Scientist: The target is an antibiotic biosynthesis monooxygenase from a Nitrospinota bacterium: MYIVMNRFQVAEGREGEFEEIWRTRDSYLKEVDGFREFNLLRGEGGDFISHTIWESKSAFEGWVGSDAFHKAHSRASETPPDIFAGPAKVSMYDVLMTQTK

The starting binder is a nanobody: QVKLEESGGGLVQAGGSLRLSCAASGRIFSNFFMGWFRQTPGKERELVAAILLVSGLTHYADSVKGRFTISRDNAKSTVYLQMNSLKPEDTAVYYCAAFPPLFPFAYWGPGTQVTVSS

Computed backbone of the complex, before any changes:
């Protein structure tokens, strides 16, 4: 299992606008072999994480080469710089342990 | 602040080549994509090519596969687009972009014009 996270620092008062961007985006992840799960996480103080789970690093890399990647990014919008209080950070992890119910 | 600055655009005859450069200044994370979009008047901006800075993993639009090659120089915070076998339909403003995976928004450069004459 492989996890990719984008962490955002959203400016005060812009949280609803940021959430709407994610709610209204076109997502093609259901078409992608080895994609497992997407979650948008809201923390305190403008902290947000987009969190994806993949079967493997190779599954994530396969998505980058796919038509689904192309469609998802083909019409990327311009973001006003002031929606973010700080820079976005991207983190990627191999899953060492999993416990399920 | 992230600033992106394109160079290398211009006028070229069909069948010719151009090399675009995009220099980034400010904080660019190694796990971002960088690449190019293009736009012709009256049409939506379209993704052309992207490279994942940390690994060199690439994506190409079908319309440019085999003709365009994206590459990176992380020491210079620069990506390159080698455009070969240019066609009149490649005429557009080319915008450098930097974006996280899966995020529908990007940081953008001001654009550079590429014109391919028949």
């Amino acid at each position: 299992m492989y996890i990719v996270m984008n962490r955002f620092q959203v400016a005060e008062g812009r949280e609803g606008e940021f959430e709407e961007i994610w709610r209204t985006r076109d997502s093609y992840l259901k078409e992608v072999d080895g994609f497992r799960e997407f979650n948008l996480l809201r923390g305190e103080g403008g902290d947000f994480i987009s969190h994806t789970i993949w079967e493997s690093k190779s599954a994530f890399e396969g998505w980058v080469g796919s038509d689904a990647f192309h469609k998802a990014h083909s019409r990327a919008s311009e973001t006003p710089p002031d929606i973010f209080a700080g820079p976005a950070k991207v983190s990627m992890y191999d899953v060492l342990m999993t416990q399920t119910k | 602040q992230v600033k992106l600055e394109e160079s290398g655009g211009g006028l070229v005859q069909a069948g010719g080549s151009l090399r675009l450069s995009c220099a980034a200044s400010g904080r660019i994370f190694s796990n971002f994509f960088m690449g190019w979009f293009r736009q012709t008047p009256g049409k939506e901006r379209e993704l052309v090519a992207a490279i994942l800075l940390v690994s060199g993993l690439t994506h190409y639009a079908d319309s440019v596969k085999g003709r365009f090659t994206i590459s990176r120089d992380n020491a210079k915070s620069t990506v390159y687009l080698q455009m070969n076998s240019l066609k009149p339909e490649d005429t557009a403003v080319y915008y450098c972009a930097a974006f996280p995976p899966l995020f529908p928004f990007a940081y953008w450069g001001p654009g550079t014009q590429v014109t391919v004459s028949s």

How does it sit?

Colleague: Every structure and outcome here is computed, and none is measured. Numbering runs sequentially along each chain. The binder's CDR3 loop reaches in among target Trp22, Leu29, Trp63 and Phe84. Its CDR2 and framework cover the helical stretch from Glu61 to Arg75, while CDR1 lies near target Pro87 and Val90.

Scientist: Binder Phe32 rests on target Ala88. Should I prioritize phenylalanine 32 to leucine?

Colleague: Yes, predicted binding rises, and this becomes the best design so far. Leucine only grazes Ala88, so the contacts don't explain the gain.

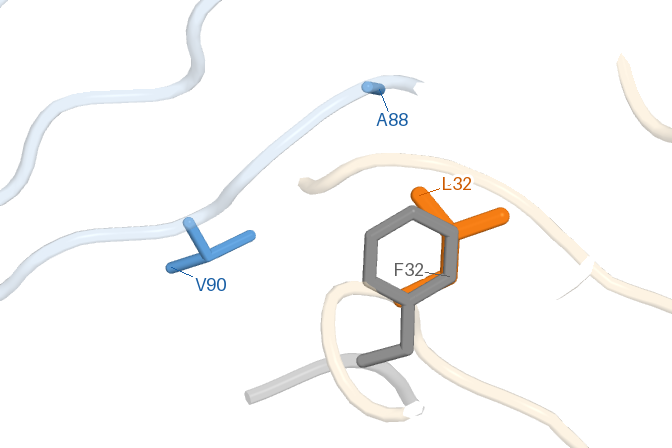
Phenylalanine 32 to leucine near target Ala88 and Val90, with the old side chain gray, the new one orange and target residues blue. Only one of the repeated predictions is pictured each time, with dashes for its possible hydrogen bonds; some don't hold up in repeat predictions, and the text doesn't count them.

Scientist: Take leucine 57 to valine, proline 104 to serine and alanine 106 to histidine. Leu57 touches target Phe60, Glu61 and Val64, Pro104 touches Ile21 and Arg25, and the backbones at 104 and 106 bond to target Ser77. What does this do to the strength of the complex?

Colleague: Nothing notable is predicted, so the mutations aren't kept. Valine retains target Glu61 and Val64, and both new loop residues still hydrogen-bond to Ser77, which may preserve the fit.

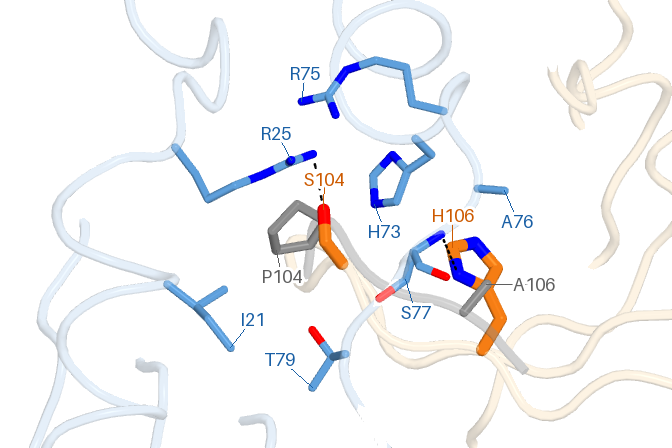
Proline 104 to serine and alanine 106 to histidine, with target Ile21, Arg25 and Ser77.

Scientist: Binder Phe99 lies against target Phe69 and His73, and Leu102 among Trp22, Leu29, Phe38 and Trp63. After phenylalanine 99 to arginine and leucine 102 to histidine, how well does it bind?

Colleague: Probably far less well, and the binder can't be placed reliably. Burying charged or polar groups in such oily surroundings is likely costly, though either mutation could be responsible.

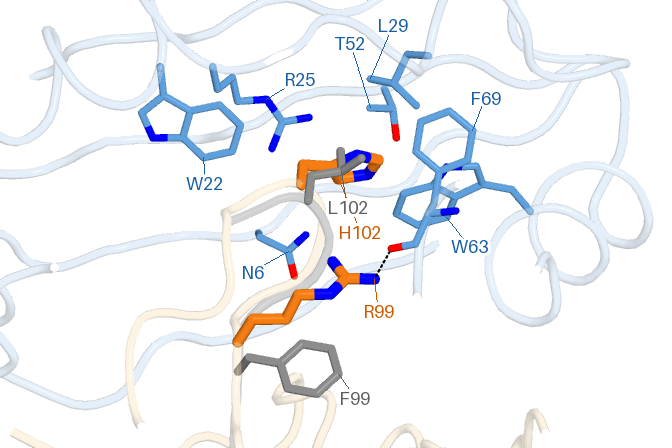
Leucine 102 to histidine and phenylalanine 99 to arginine, with target Trp22, Leu29, Trp63 and Phe69.

Scientist: Binder Leu32 skims target Ala88, while Phe105 covers Ile21 and the loop from Ser77 to Pro80. Which way does affinity move with leucine 32 to valine and phenylalanine 105 to asparagine?

Colleague: Downward, in the prediction. Valine makes no lasting contact, and asparagine keeps most of the ring's partners but loses target Pro80. Both side chains are shorter, and I can't separate their effects.

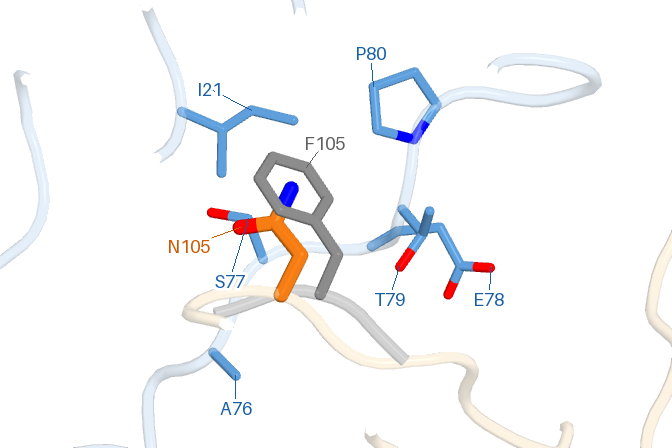
Phenylalanine 105 to asparagine, with target Ile21 and Ser77 through Pro80.

Scientist: Binder Arg27 bonds to the backbone of target Ala85, Phe105 covers that same loop, and Tyr107 touches Thr79. Do arginine 27 to tryptophan, phenylalanine 105 to tyrosine and tyrosine 107 to tryptophan damage the interface?

Colleague: No, binding likely holds, and the best design so far stays. Trp27 meets target Gly86 and Pro87, Tyr105 reaches Pro81, and Trp107 lies on Pro80 and Phe84. These loops seem to accommodate large rings without rewarding them.

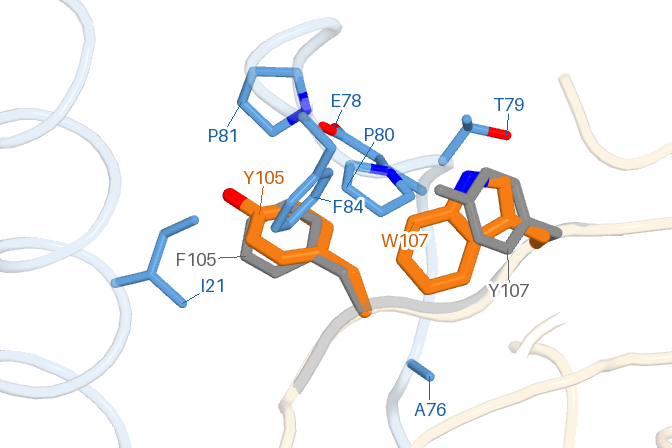
Phenylalanine 105 to tyrosine and tyrosine 107 to tryptophan, with target Thr79, Pro80, Pro81 and Phe84.

Scientist: Binder Pro101 contacts target Asn6 and Val90, and Phe99 contacts Phe69 and His73. Is phenylalanine 99 to serine with proline 101 to tyrosine worth prioritizing?

Colleague: Not particularly, as predicted binding is about unchanged. Serine falls out of contact, while tyrosine reaches target Val4, Phe60 and Trp63 and hydrogen-bonds to Thr52. A gain at one position may offset a loss at the other.

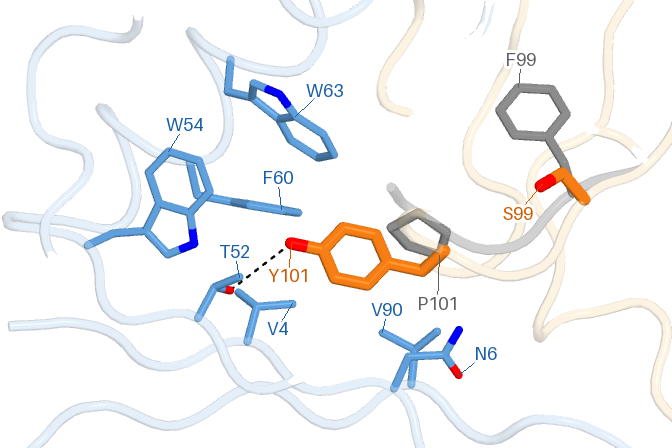
Proline 101 to tyrosine and phenylalanine 99 to serine, with target Val4, Thr52, Phe60 and Trp63.

Scientist: Binder Leu57 sits on target Phe60, Glu61 and Val64, and Phe105 on Ile21 and the Ser77 loop. What do leucine 57 to arginine and phenylalanine 105 to tyrosine do to the complex?

Colleague: They weaken the modelled complex greatly. The binder shifts, Arg57 bonds to the backbone of target Phe84, and Tyr105 only brushes Asn6, Phe60 and Val90. Tyr105 is tolerated in an earlier variant, so I suspect the long, charged arginine suits leucine's patch poorly.

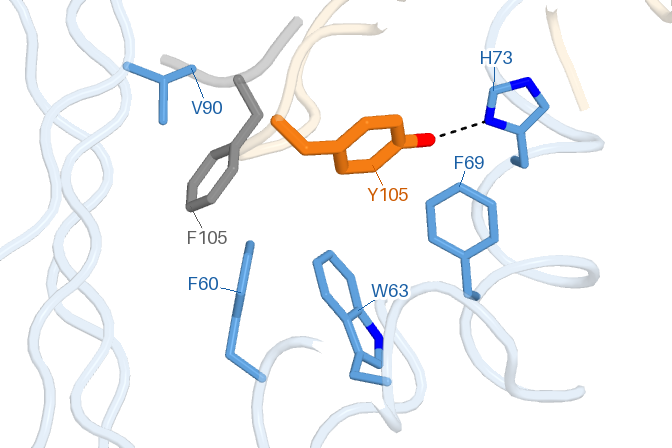
Phenylalanine 105 to tyrosine near target Phe60 and Val90, with the old binder laid onto the new pose.

Scientist: Binder Phe29 touches target Pro87, Asn31 touches Lys89, and Leu102 fills the pocket by Trp22 and Trp63. How does it bind after phenylalanine 29 to glycine, asparagine 31 to leucine and leucine 102 to phenylalanine?

Colleague: Probably less well. Both CDR1 positions lose their hold, and Phe102 moves over to target Val4 and Phe60. The ring may fit leucine's pocket badly, but the CDR1 losses could matter as much.

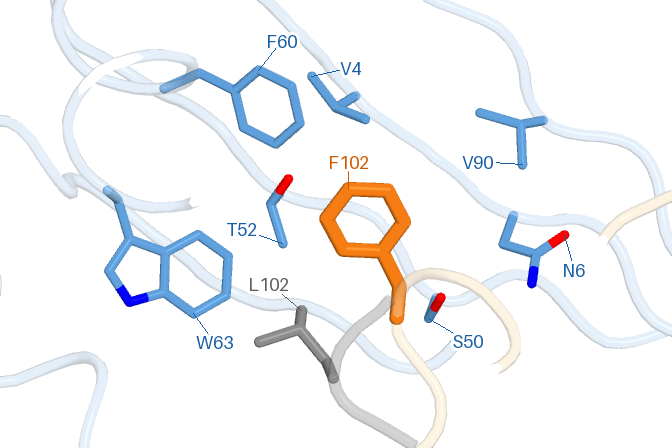
Leucine 102 to phenylalanine, with target Val4, Ser50, Phe60 and Trp63.

Scientist: Binder His59 hydrogen-bonds to target Val64 and His70 and leans on Phe69, while the backbones of Pro104 and Ala106 pair with Ser77. Where does affinity go with histidine 59 to aspartate, proline 104 to serine and alanine 106 to glycine?

Colleague: It is expected to fall. Aspartate keeps target His70 but loses Val64, serine makes only glancing contacts, and glycine none that persist. Losing these backbone hydrogen bonds plausibly loosens the grip.

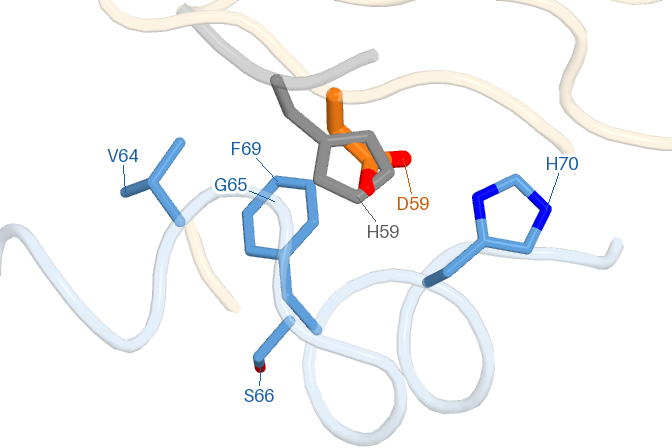
Histidine 59 to aspartate, with target Val64, Gly65, Phe69 and His70.

Scientist: Does phenylalanine 105 to glutamine alone do damage, replacing the ring that covers target Ile21 and Ser77 through Pro80?

Colleague: No, binding likely holds, though the mutation isn't adopted. Glutamine touches the same residues, suggesting that this pose doesn't need an aromatic ring there.

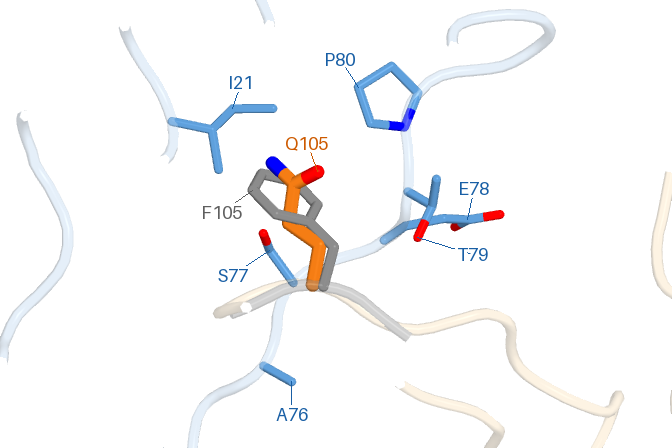
Phenylalanine 105 to glutamine, with target Ile21 and Ser77 through Pro80.

Scientist: Binder Leu57 contacts target Phe60, Glu61 and Val64, and Tyr107 contacts Thr79. Should I prioritize leucine 57 to glutamate with tyrosine 107 to phenylalanine?

Colleague: No, predicted binding drops sharply, with no dependable binding position. Tyr107 loses only a hydroxyl, whereas Glu57 would put a negative charge beside target Glu61. That repulsion is the likelier cause, though it isn't isolated.

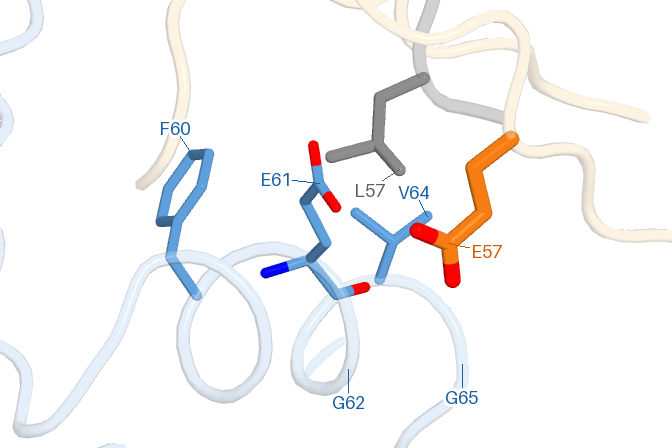
Leucine 57 to glutamate, with target Phe60, Glu61 and Val64.

Scientist: Binder Arg27 hydrogen-bonds to the backbone of target Ala85. What does arginine 27 to glutamine do to the complex's strength?

Colleague: Little, by the prediction, so arginine stays. Glutamine gives up that bond and rests on target Pro87, which suggests the bond contributes little.

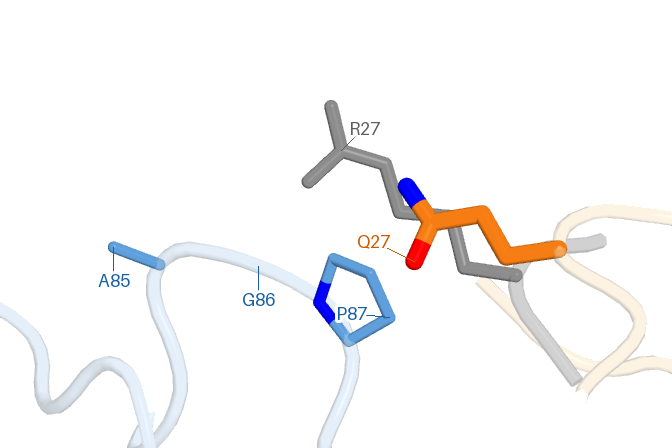
Arginine 27 to glutamine, with target Ala85, Gly86 and Pro87.

Scientist: Binder Phe33 contacts target Val64 and Phe69, Phe99 contacts Phe69 and His73, and Pro104 contacts Ile21, Arg25 and Ser77. How does it bind after phenylalanine 33 to histidine, phenylalanine 99 to arginine and proline 104 to isoleucine?

Colleague: Probably much worse, and no convincing arrangement emerges. Two rings around target Phe69 are replaced by polar groups. Arg99 appears in both variants that lose their footing near this patch, making it a suspect, but never appears alone.

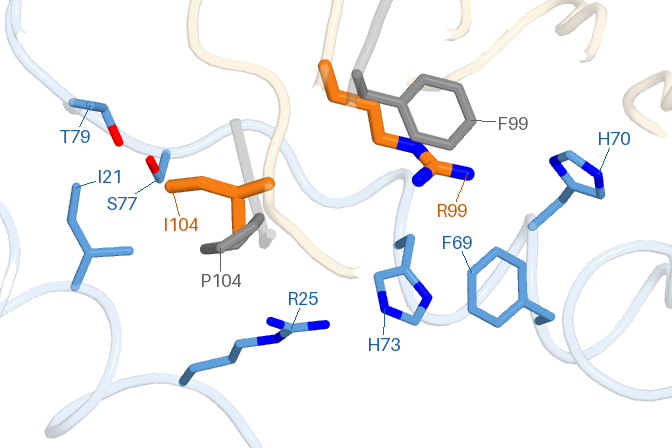
Proline 104 to isoleucine and phenylalanine 99 to arginine, with target Ile21, Arg25, Phe69 and His73.

Scientist: Binder Tyr107 leans on target Thr79. Which direction does affinity take with tyrosine 107 to arginine?

Colleague: Predicted affinity stays put, and tyrosine remains. Arginine also leans on Thr79, so this contact seems indifferent to ring or charge.

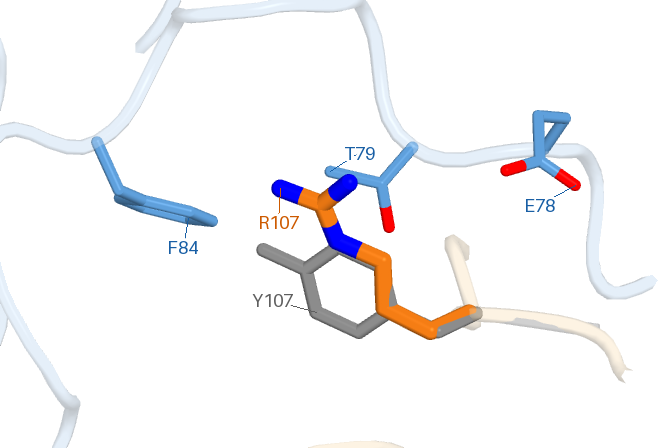
Tyrosine 107 to arginine, with target Glu78, Thr79 and Phe84.

Scientist: Binder Ser55 grazes target Met92, Phe103 sits among Phe8, Phe18, Ile21, Trp22 and Phe84, and Phe105 covers the Ser77 loop. Do serine 55 to asparagine, phenylalanine 103 to proline and phenylalanine 105 to glutamine harm the interface?

Colleague: No, they likely benefit binding, and all three enter the best design so far. The pose shifts. Asn55 brushes target Glu61, Pro103 lightly meets Phe8, Trp22, Ala72 and His73, and Gln105 moves onto Phe8, Phe84 and Ala88, bonding to the backbone of Gly86. Gln105 alone is neutral, so the gain seems to need at least one companion, perhaps proline reshaping the loop.

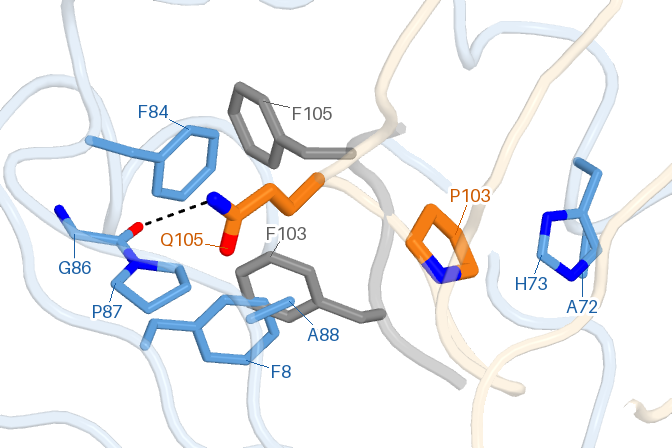
Phenylalanine 105 to glutamine and phenylalanine 103 to proline near target Phe8, Phe84 and Gly86, with the old binder laid onto the new pose.

Scientist: Binder Asn31 now bonds to the backbone of target Val90, and Pro104 sits among Phe8, Phe18, Ile21, Trp22 and Thr79. Should I prioritize asparagine 31 to threonine with proline 104 to arginine?

Colleague: No, predicted binding falls steeply, and the binder docks differently. Threonine loses contact, while arginine turns to target Thr24 and forms a salt bridge with Glu78. That apparently can't repay leaving the aromatic pocket and losing the Val90 bond.

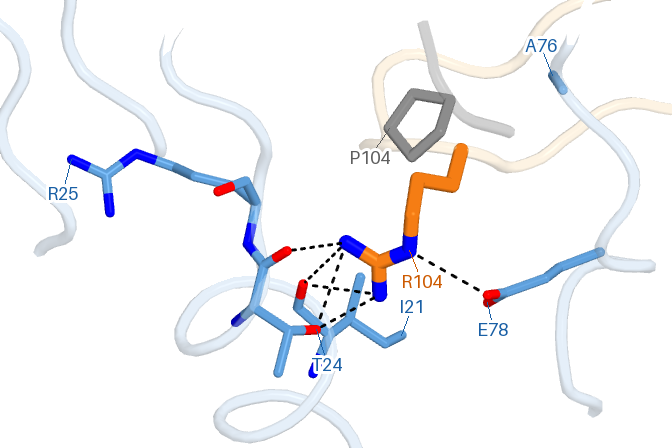
Proline 104 to arginine near target Ile21, Thr24 and Glu78, with the old binder laid onto the new pose.

Scientist: Binder Leu57 still rests on target Glu61 and Val64. What does leucine 57 to serine do to the complex?

Colleague: It weakens it in the prediction. Serine hydrogen-bonds to Glu61 but no longer covers Val64. Together with the valine, arginine and glutamate variants, this suggests nonpolar contact matters more here than polar bonding.

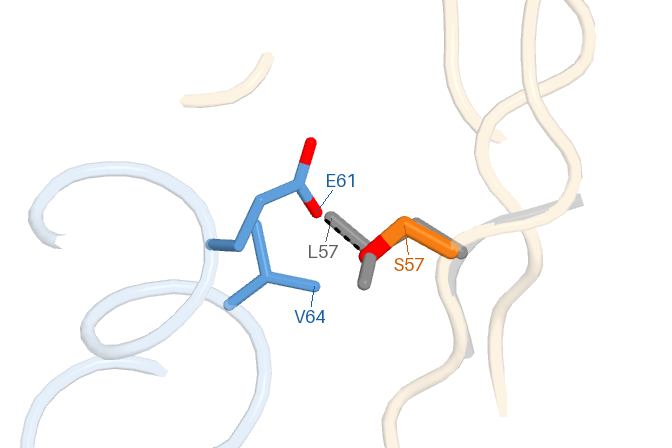
Leucine 57 to serine, with target Glu61 and Val64.

Scientist: Binder Pro104 occupies the pocket by target Phe8 and Trp22, and Tyr107 bonds to the backbone of Ala88. After proline 104 to glycine and tyrosine 107 to tryptophan, how well does it bind?

Colleague: Probably better, and both mutations join the best design so far. Glycine only skims target Phe8, Arg25 and Thr79, and tryptophan skims Pro87. However, binder Leu102 gains target Phe38 and Thr52, and Pro103 settles on Ala72. Glycine's flexibility may let its neighbours seat better, though neither mutation is isolated.

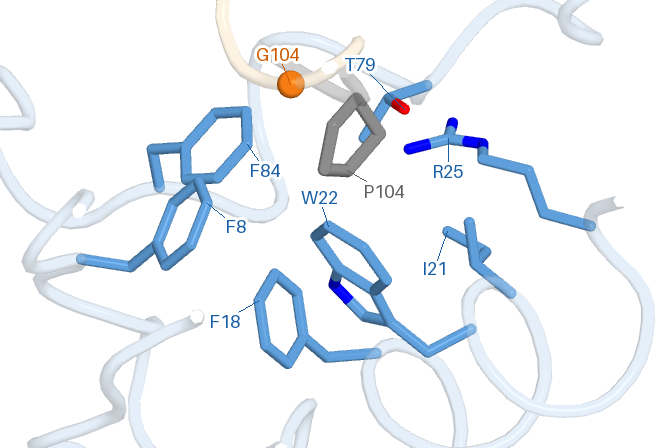
Proline 104 to glycine, with target Phe8, Trp22, Arg25 and Thr79.

Scientist: Binder Gln105 lies on target Phe84 and Ala88 and bonds to the Ala88 backbone. Which way does affinity move with glutamine 105 to leucine?

Colleague: Far downward, as modelled. Leucine moves toward target Phe8, Ile21 and Thr79, the pose shifts, and binder Glu46 loses target His70. Leucine's side chain cannot hydrogen-bond, so glutamine may be anchoring this version of the loop.

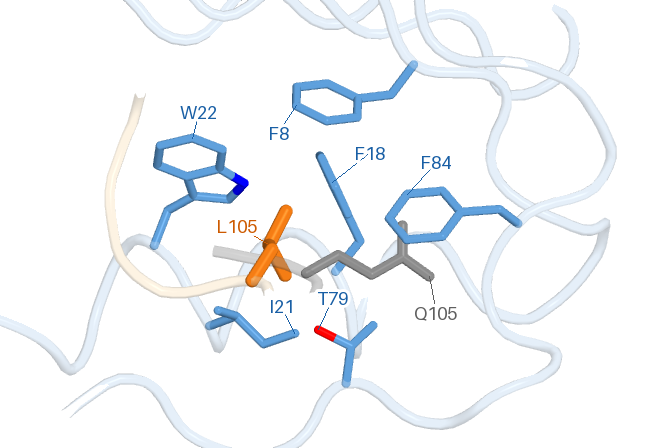
Glutamine 105 to leucine near target Phe8, Ile21, Thr79 and Phe84, with the old binder laid onto the new pose.

Scientist: Which design is best overall?

Colleague: The one carrying Leu32, Asn55, Pro103, Gly104, Gln105 and Trp107. It has a confidently modelled interface and is predicted to bind far better than the start: QVKLEESGGGLVQAGGSLRLSCAASGRIFSNLFMGWFRQTPGKERELVAAILLVNGLTHYADSVKGRFTISRDNAKSTVYLQMNSLKPEDTAVYYCAAFPPLPGQAWWGPGTQVTVSS

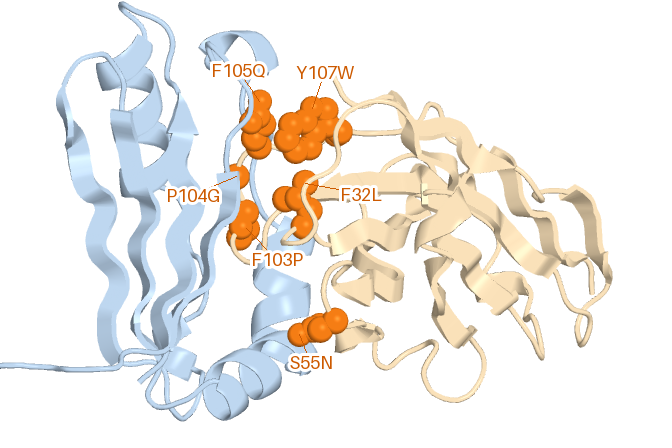
The final complex, with the target pale blue, the binder pale orange and side chains that differ from the start as orange spheres.

Scientist: What does this target want from a binder?

Colleague: The predictions favor nonpolar side chains on its helical face: leucine at binder position 57 against target Val64, and phenylalanines at 33 and 99 against Phe69 and His73, although 99 tolerates serine alongside Tyr101. They also favor binder Leu102 in the pocket of target Leu29, Phe38 and Trp63, in a loop continuing with Pro103 and Gly104.

Polar groups seem most useful where they reach the target's backbone, with binder Asn31 bonding to Val90, His59 to Val64 and Gln105 to Ala88. Positions 27 and 107 look permissive in the earlier pose.

The predictions argue against serine at 57 and, in the final loop, leucine at 105. Less certainly, since these come with other mutations, they argue against charge at 57 and arginine at 99 or 104.